A tryptophan at the end of a helix was the most distinctive residue of the site, which also included hydrophobic, basic and acidic patches. The target was a Nudix hydrolase domain-containing protein from seed plants (Spermatophyta).

Target sequence: MDSLPSGYRPNVGVCLINSDYQVFVASRLNVPGAWQMPQGGIEDGEDPKLAAVRELRKETGIVSAEMVAEVPKWLTYDFPPAVKTKVNRLWGGQWHGQAQKWFLMRLTKDDSEINLDNDEADVEFAEWKWANPEEVVEQAVDYKRPTYEEVMKTFAPYLNGNKISTKCKSSKW

Starting sequence of the 63-residue helical minibinder: QFFSDEELLALVRAAEKESGISFRDFVKELYDDDDEEVRELVYYFDNDDLKELFLEFIEEKRQ

Predicted complex (target, then binder):
Amino acid sequence: MDSLPSGYRPNVGVCLINSDYQVFVASRLNVPGAWQMPQGGIEDGEDPKLAAVRELRKETGIVSAEMVAEVPKWLTYDFPPAVKTKVNRLWGGQWHGQAQKWFLMRLTKDDSEINLDNDEADVEFAEWKWANPEEVVEQAVDYKRPTYEEVMKTFAPYLNGNKISTKCKSSKW
Amino acid sequence: QFFSDEELLALVRAAEKESGISFRDFVKELYDDDDEEVRELVYYFDNDDLKELFLEFIEEKRQ
């Protein structure tokens, strides 16, 4: 049983794959050349799986995706000292960093649902693409790379075209 | 207390209307800041974090 580590802000990430086992990544408007998987905060009292679905829809417009698996633990990263100093000044110093729960999801329709410029949220991403797992890690911002390495390692059995992944732990939600 | 995504966006839109400062321009100025430590903040905050930062910024100006 893995509980949210004390002093970390709860967050979710989504490793979304297509029928060719490529991974969805998008570039933030403010980080040229850096690509990331969808992610966002968990709302107060919200189940992490539901947060993952909500964040995917909000950031990409995708609703036709099914839950396949999850990383069985929270993956954390700490704020660097300069960032932590600003967080402490602005929000009272509660947070050391973020803790992310990661989910593997599979797109069940074609790319037509993908819409980065939808009315639910201010636009976060400039563009999107399908990438192979090595690209996802290589093209990530440095501080996210260790998390992305763990995510890709954990989901590797599902990404190699091995359909025995039908033993997905998250199918019961 | 966290806001839902919809509540947060509504608060941002209200703050923009009252202040005349847009959220996107606020974020752009952070991205373009000469200070590496300010730019680093943008790397570590997602869009919802930046919205909360914007709301705090606007509230400080009202004080």

All structures and effects on binding were computational predictions, not measurements. Each round made substitutions in the best binder so far, the baseline, and only improvements were carried forward.

Round 1 changed aspartate 46 to threonine and leucine 50 to lysine, and the binder was predicted to bind far worse. Both original residues, in a loop and helix 4 respectively, had only grazed the target near Arg28. The variant could not be placed reliably, so contacts offered no explanation.

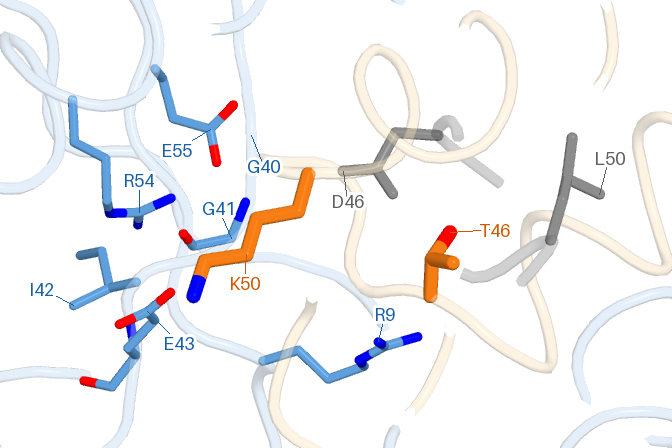
Aspartate 46 to threonine and leucine 50 to lysine, overlaid on the earlier pose near target Arg9, Glu43 and Glu55, with old side chains gray, new ones orange and target residues blue. In every panel, a dashed line is a polar contact in that particular model; the description keeps to bonds found in a majority of the models.

With tyrosine 44 to leucine and glutamate 56 to leucine in round 2, the baseline was matched in predicted binding. Leu44 in helix 3 gave up packing with target Pro80, Val83 and Tyr143, while Leu56 in helix 4 settled against target Leu90 and Trp91. A loss and a gain may have cancelled.

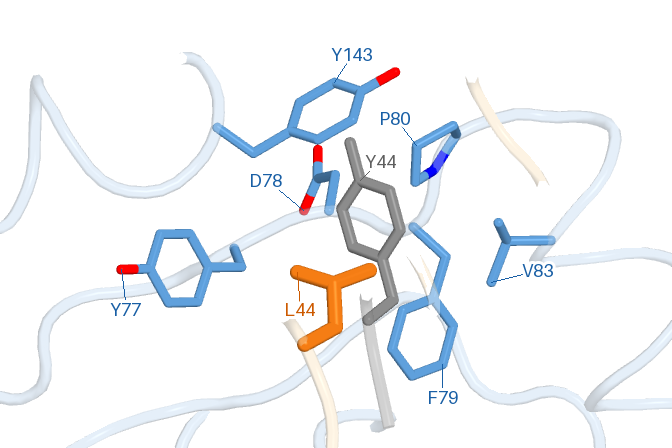
Tyrosine 44 to leucine, with target Tyr77, Pro80, Val83 and Tyr143.

Round 3 compared serine 4 to threonine plus leucine 53 to tyrosine with the baseline: computed binding was better. Thr4 rested more closely against target Glu43, and the larger Tyr53 in helix 4 reached target Lys86 as well as Leu90. Binder Tyr43 also gained contacts with target Asp142 and Tyr143. Both substitutions entered the baseline.

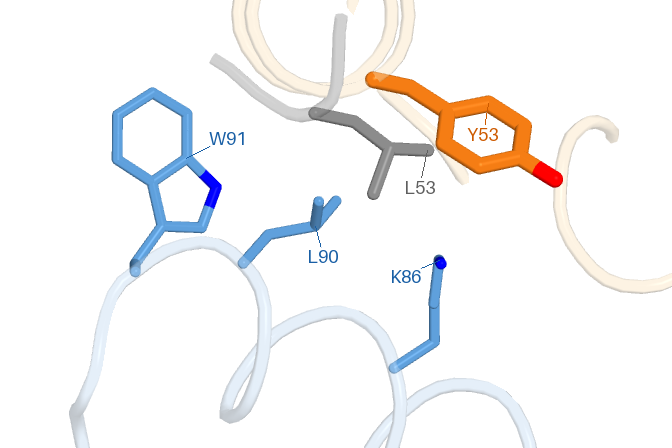
Leucine 53 to tyrosine, with target Lys86, Leu90 and Trp91.

Round 4 changed arginine 24 to glutamine, and the binder was predicted to bind about equally well. This helix 2 position stayed against target Leu29 and traded packing with target Val123 for a hydrogen bond to Asn30, suggesting that its charge was dispensable.

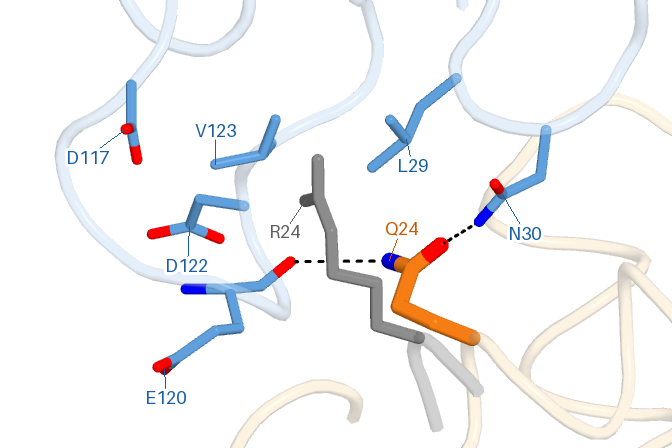
Arginine 24 to glutamine, with target Leu29, Asn30 and Val123.

With tyrosine 53 to leucine in round 5, the baseline remained the better predicted binder. Leucine still met target Lys86 and Leu90, but binder Tyr43 lost the contacts gained in round 3. Because Thr4 stayed, this reversal isolated a benefit of Tyr53, whose ring perhaps seated the binder more favorably.

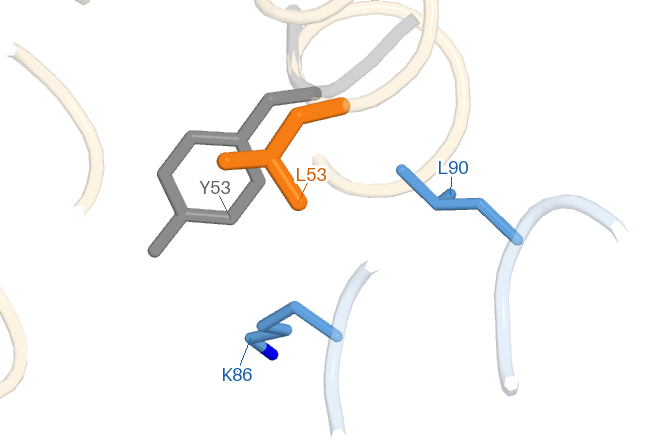
Tyrosine 53 to leucine, with target Lys86 and Leu90.

Round 6 compared aspartate 5 to arginine plus aspartate 46 to asparagine with the baseline: computed binding was worse. In helix 1, Arg5 put a positive charge beside target Arg54 and Lys58, where aspartate had formed salt bridges. Neutral Asn46 lost the bridge to target Arg9. Either change could have been responsible.

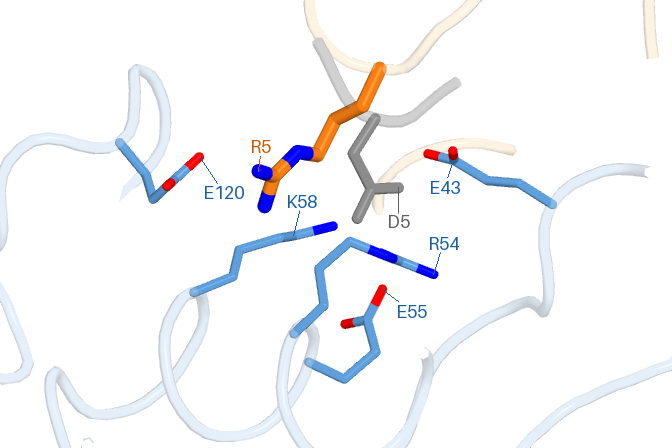
Aspartate 5 to arginine, with target Glu43, Arg54 and Lys58.

Round 7 changed arginine 24 to tryptophan, and the binder was predicted to bind worse. The ring lay against target Leu29 and Glu124 rather than Leu29 and Val123. The contacts lost elsewhere had also been lost harmlessly with glutamine, so the ring's bulk was a likelier cause.

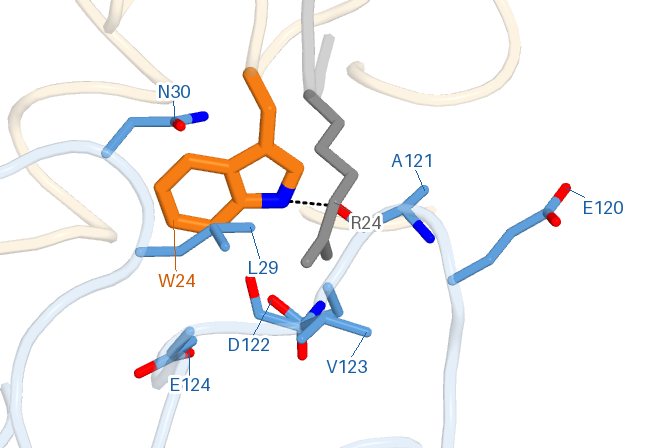
Arginine 24 to tryptophan, with target Leu29, Val123 and Glu124.

With leucine 8 to alanine and aspartate 49 to glycine in round 8, the baseline was expected to remain the stronger binder. Ala8 lost a faint contact with target Trp91, and Gly49 lost a salt bridge to target Arg9 and a hydrogen bond to Trp91. Glycine may also have loosened helix 4.

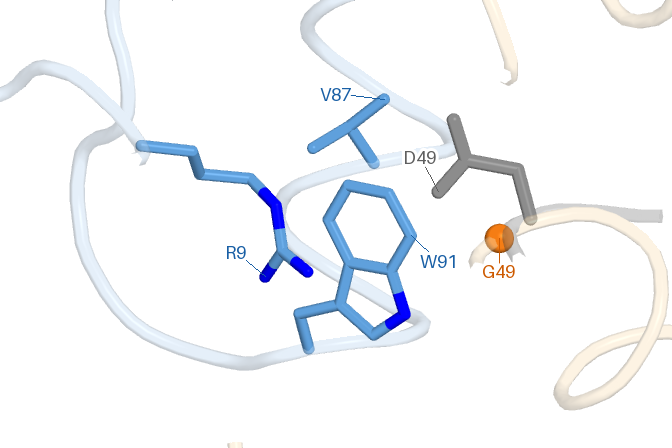
Aspartate 49 to glycine, with target Arg9, Val87 and Trp91.

Round 9 set phenylalanine 45 to glutamine against the baseline: modelled binding was weaker. This loop residue kept its backbone hydrogen bond to target Arg28 but no longer covered target Lys86, Val87 and Leu90. A polar amide apparently could not replace the ring on this largely hydrophobic helix face.

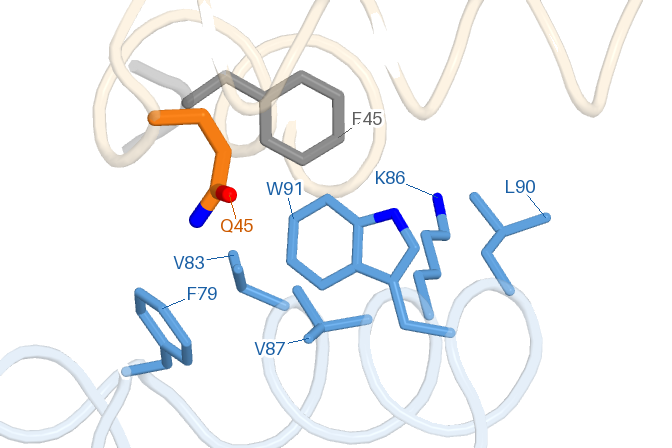
Phenylalanine 45 to glutamine, with target Lys86, Val87 and Leu90.

Round 10 changed arginine 13 to alanine and phenylalanine 23 to tyrosine, and the binder was predicted to bind worse. Ala13 in helix 1 lost a salt bridge to target Asp119 and packing with Ala121, while Tyr23 in helix 2 lost a marginal contact with that alanine. Their effects were not separated.

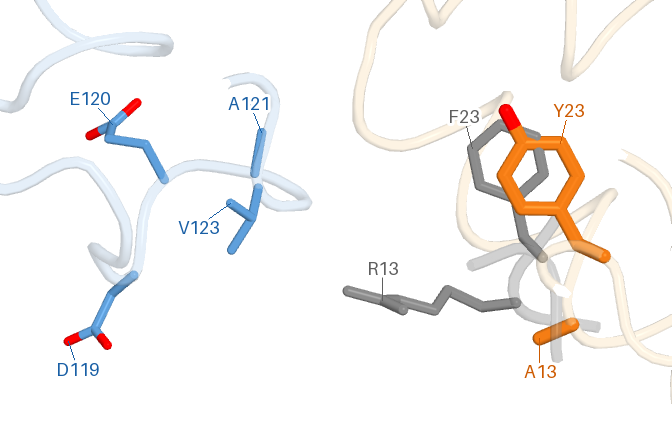
Arginine 13 to alanine and phenylalanine 23 to tyrosine, with target Asp119 and Ala121.

With phenylalanine 2 to leucine and asparagine 47 to tyrosine in round 11, the baseline stayed ahead in predicted binding. Leu2 lost a light contact with target Trp91. Tyr47 in helix 4 still lay against target Glu124 but lacked asparagine's hydrogen bond to target Asp122. Either loss might have mattered.

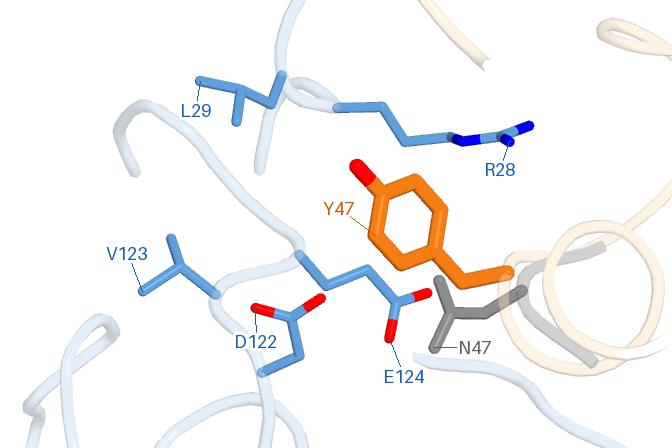
Asparagine 47 to tyrosine, with target Asp122 and Glu124.

Round 12 compared tyrosine 44 to tryptophan plus aspartate 49 to asparagine with the baseline: computed binding was about equivalent. Trp44 added aromatic packing with target Tyr77 and Phe79. Asn49 lost the bridge to target Arg9 and touched Trp91 without a hydrogen bond, possibly offsetting that gain.

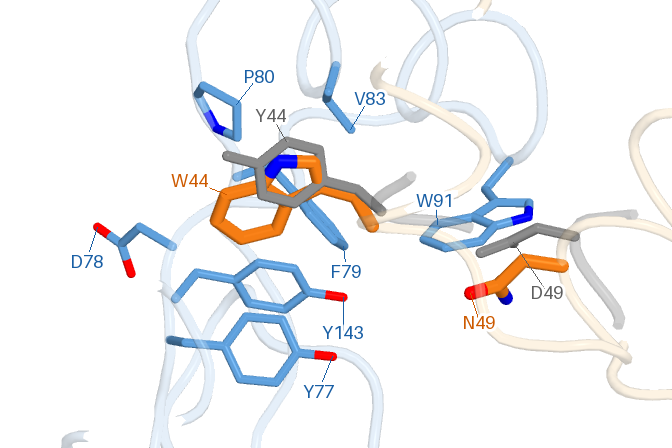
Tyrosine 44 to tryptophan and aspartate 49 to asparagine, with target Tyr77, Phe79 and Trp91.

Round 13 changed leucine 9 to aspartate, and the binder was predicted to bind about as well. This helix 1 position exchanged packing with target Asp119 for a salt bridge to target Lys58. Repulsion from the target's nearby Glu120 and Asp122 plausibly balanced the attraction.

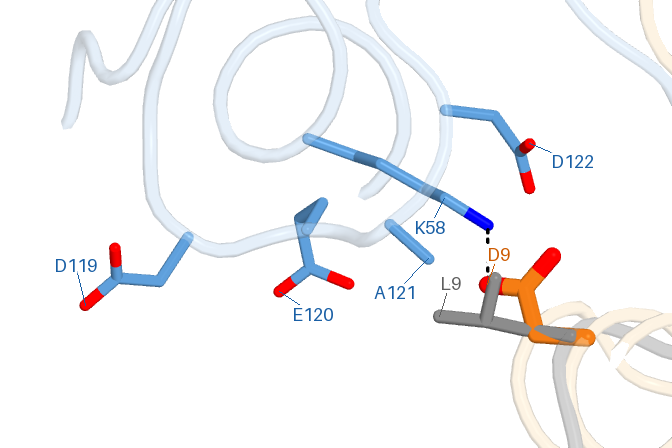
Leucine 9 to aspartate, with target Lys58, Glu120 and Asp122.

With phenylalanine 23 to valine in round 14, the baseline was by far the better predicted binder. Phe23 had only brushed target Ala121, yet the variant yielded no dependable complex. Interface contacts did not explain this; the ring may have supported the binder's own fold.

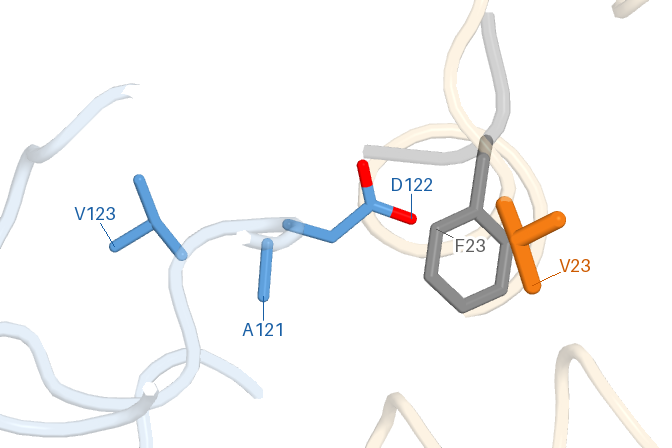
Phenylalanine 23 to valine, with target Ala121, Asp122 and Val123.

Round 15 set leucine 41 to isoleucine plus leucine 50 to glutamine against the baseline: modelled binding was far weaker. Leu41 in helix 3 had rested on target Val83 and Lys86, whereas Leu50 scarcely reached the target. As in round 1, a polar residue at 50 accompanied an uncertain placement, suggesting a structural role, although Leu50 was never changed alone.

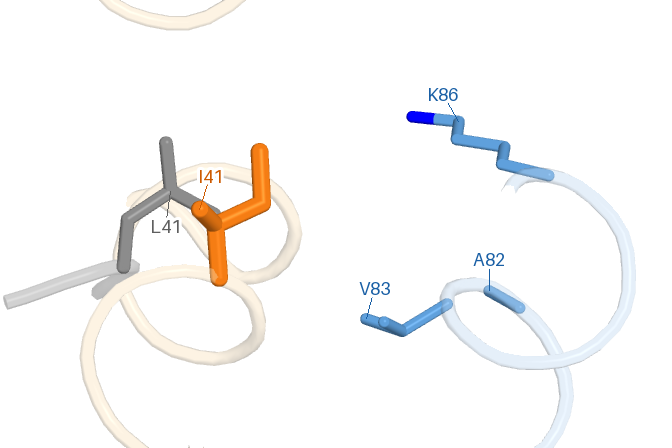
Leucine 41 to isoleucine, with target Ala82, Val83 and Lys86.

Round 16 changed aspartate 49 to tryptophan, and the binder was predicted to bind about equally well. The ring packed among target Arg9, Phe79, Val87 and Trp91 and hydrogen-bonded to target Gln98. This apparently compensated for aspartate's lost salt bridge and hydrogen bond.

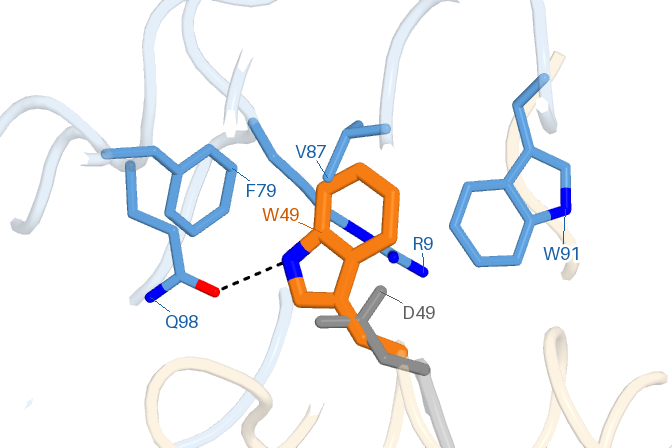
Aspartate 49 to tryptophan, with target Arg9, Phe79, Trp91 and Gln98.

With glutamate 52 to leucine in round 17, the baseline was far outperformed in predicted binding. Both side chains lay against target Leu90 and Trp91 from helix 4. The gain probably came from covering this hydrophobic pair with a nonpolar group, avoiding the cost of shielding a carboxylate from water. Leu52 entered the baseline.

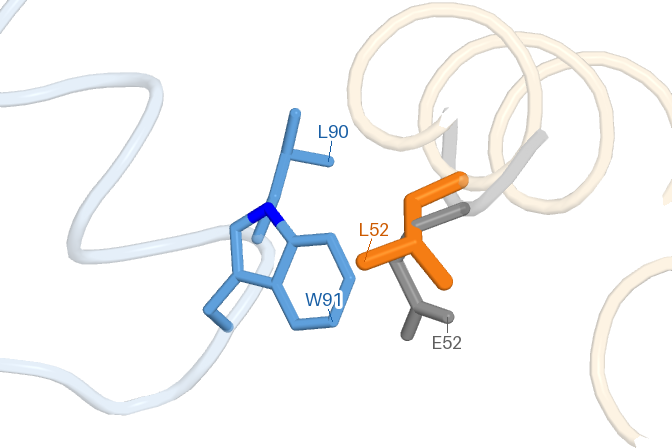
Glutamate 52 to leucine, with target Leu90 and Trp91.

Round 18 compared aspartate 5 to serine with the baseline: computed binding was better. Serine kept the backbone hydrogen bond to target Glu43 and replaced the salt bridges to target Arg54 and Lys58 with a hydrogen bond to Lys58. Relief of repulsion from target Glu43 and Glu55 may have outweighed the lost bridges. Ser5 was retained.

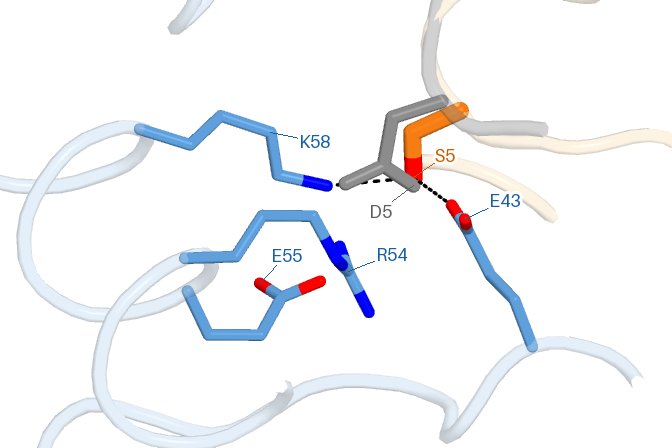
Aspartate 5 to serine, with target Glu43, Arg54, Glu55 and Lys58.

Round 19 changed tyrosine 43 to histidine, and the binder was predicted to bind far worse. From helix 3, tyrosine had packed against target Val141 and Tyr143 and hydrogen-bonded to Asp142. Histidine made backbone hydrogen bonds to target Arg28 and Tyr143 but lay against Val31, presumably too short to reproduce tyrosine's contacts.

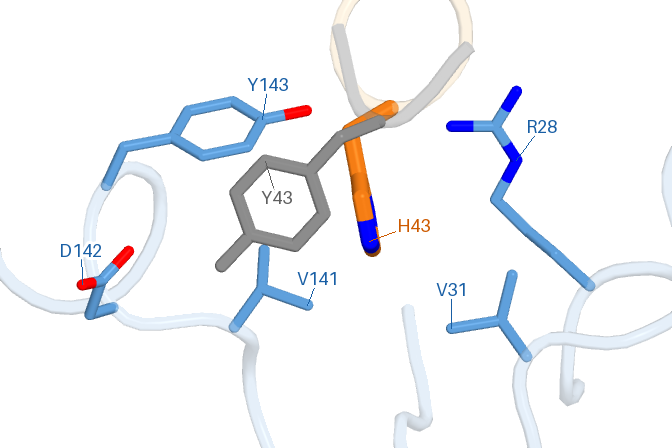
Tyrosine 43 to histidine, with target Val31, Val141, Asp142 and Tyr143.

The best design came from round 18, carried Thr4, Ser5, Leu52 and Tyr53, and was predicted to bind far better than the starting design, with a confidently modelled interface.

Final sequence: QFFTSEELLALVRAAEKESGISFRDFVKELYDDDDEEVRELVYYFDNDDLKLYFLEFIEEKRQ

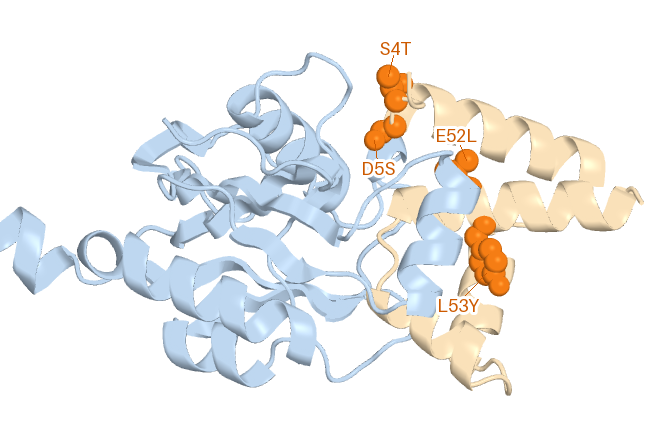
The final complex, with the target pale blue, the binder pale orange and side chains that differ from the start as orange spheres.

Overall, the predictions favored covering the target helix from Lys86 to Trp91 with hydrophobic and aromatic side chains, namely binder Phe45, Leu52 and Tyr53. They also favored tyrosine at binder position 43, reaching target Val141 to Tyr143, and a small, neutral, polar residue at position 5, where the target presented mixed charges. Binder Asp46 and Asp49 paired with target Arg9, although tryptophan served about as well at 49. Position 44 accepted leucine or tryptophan within paired substitutions.

The predictions disfavored glutamate at binder position 52, glutamine at 45, histidine at 43 and tryptophan at 24, and, on evidence from pairs only, arginine at 5 and glycine at 49. They also favored preserving binder Phe23 and probably Leu50, which made little contact with the target but may have held the binder in shape.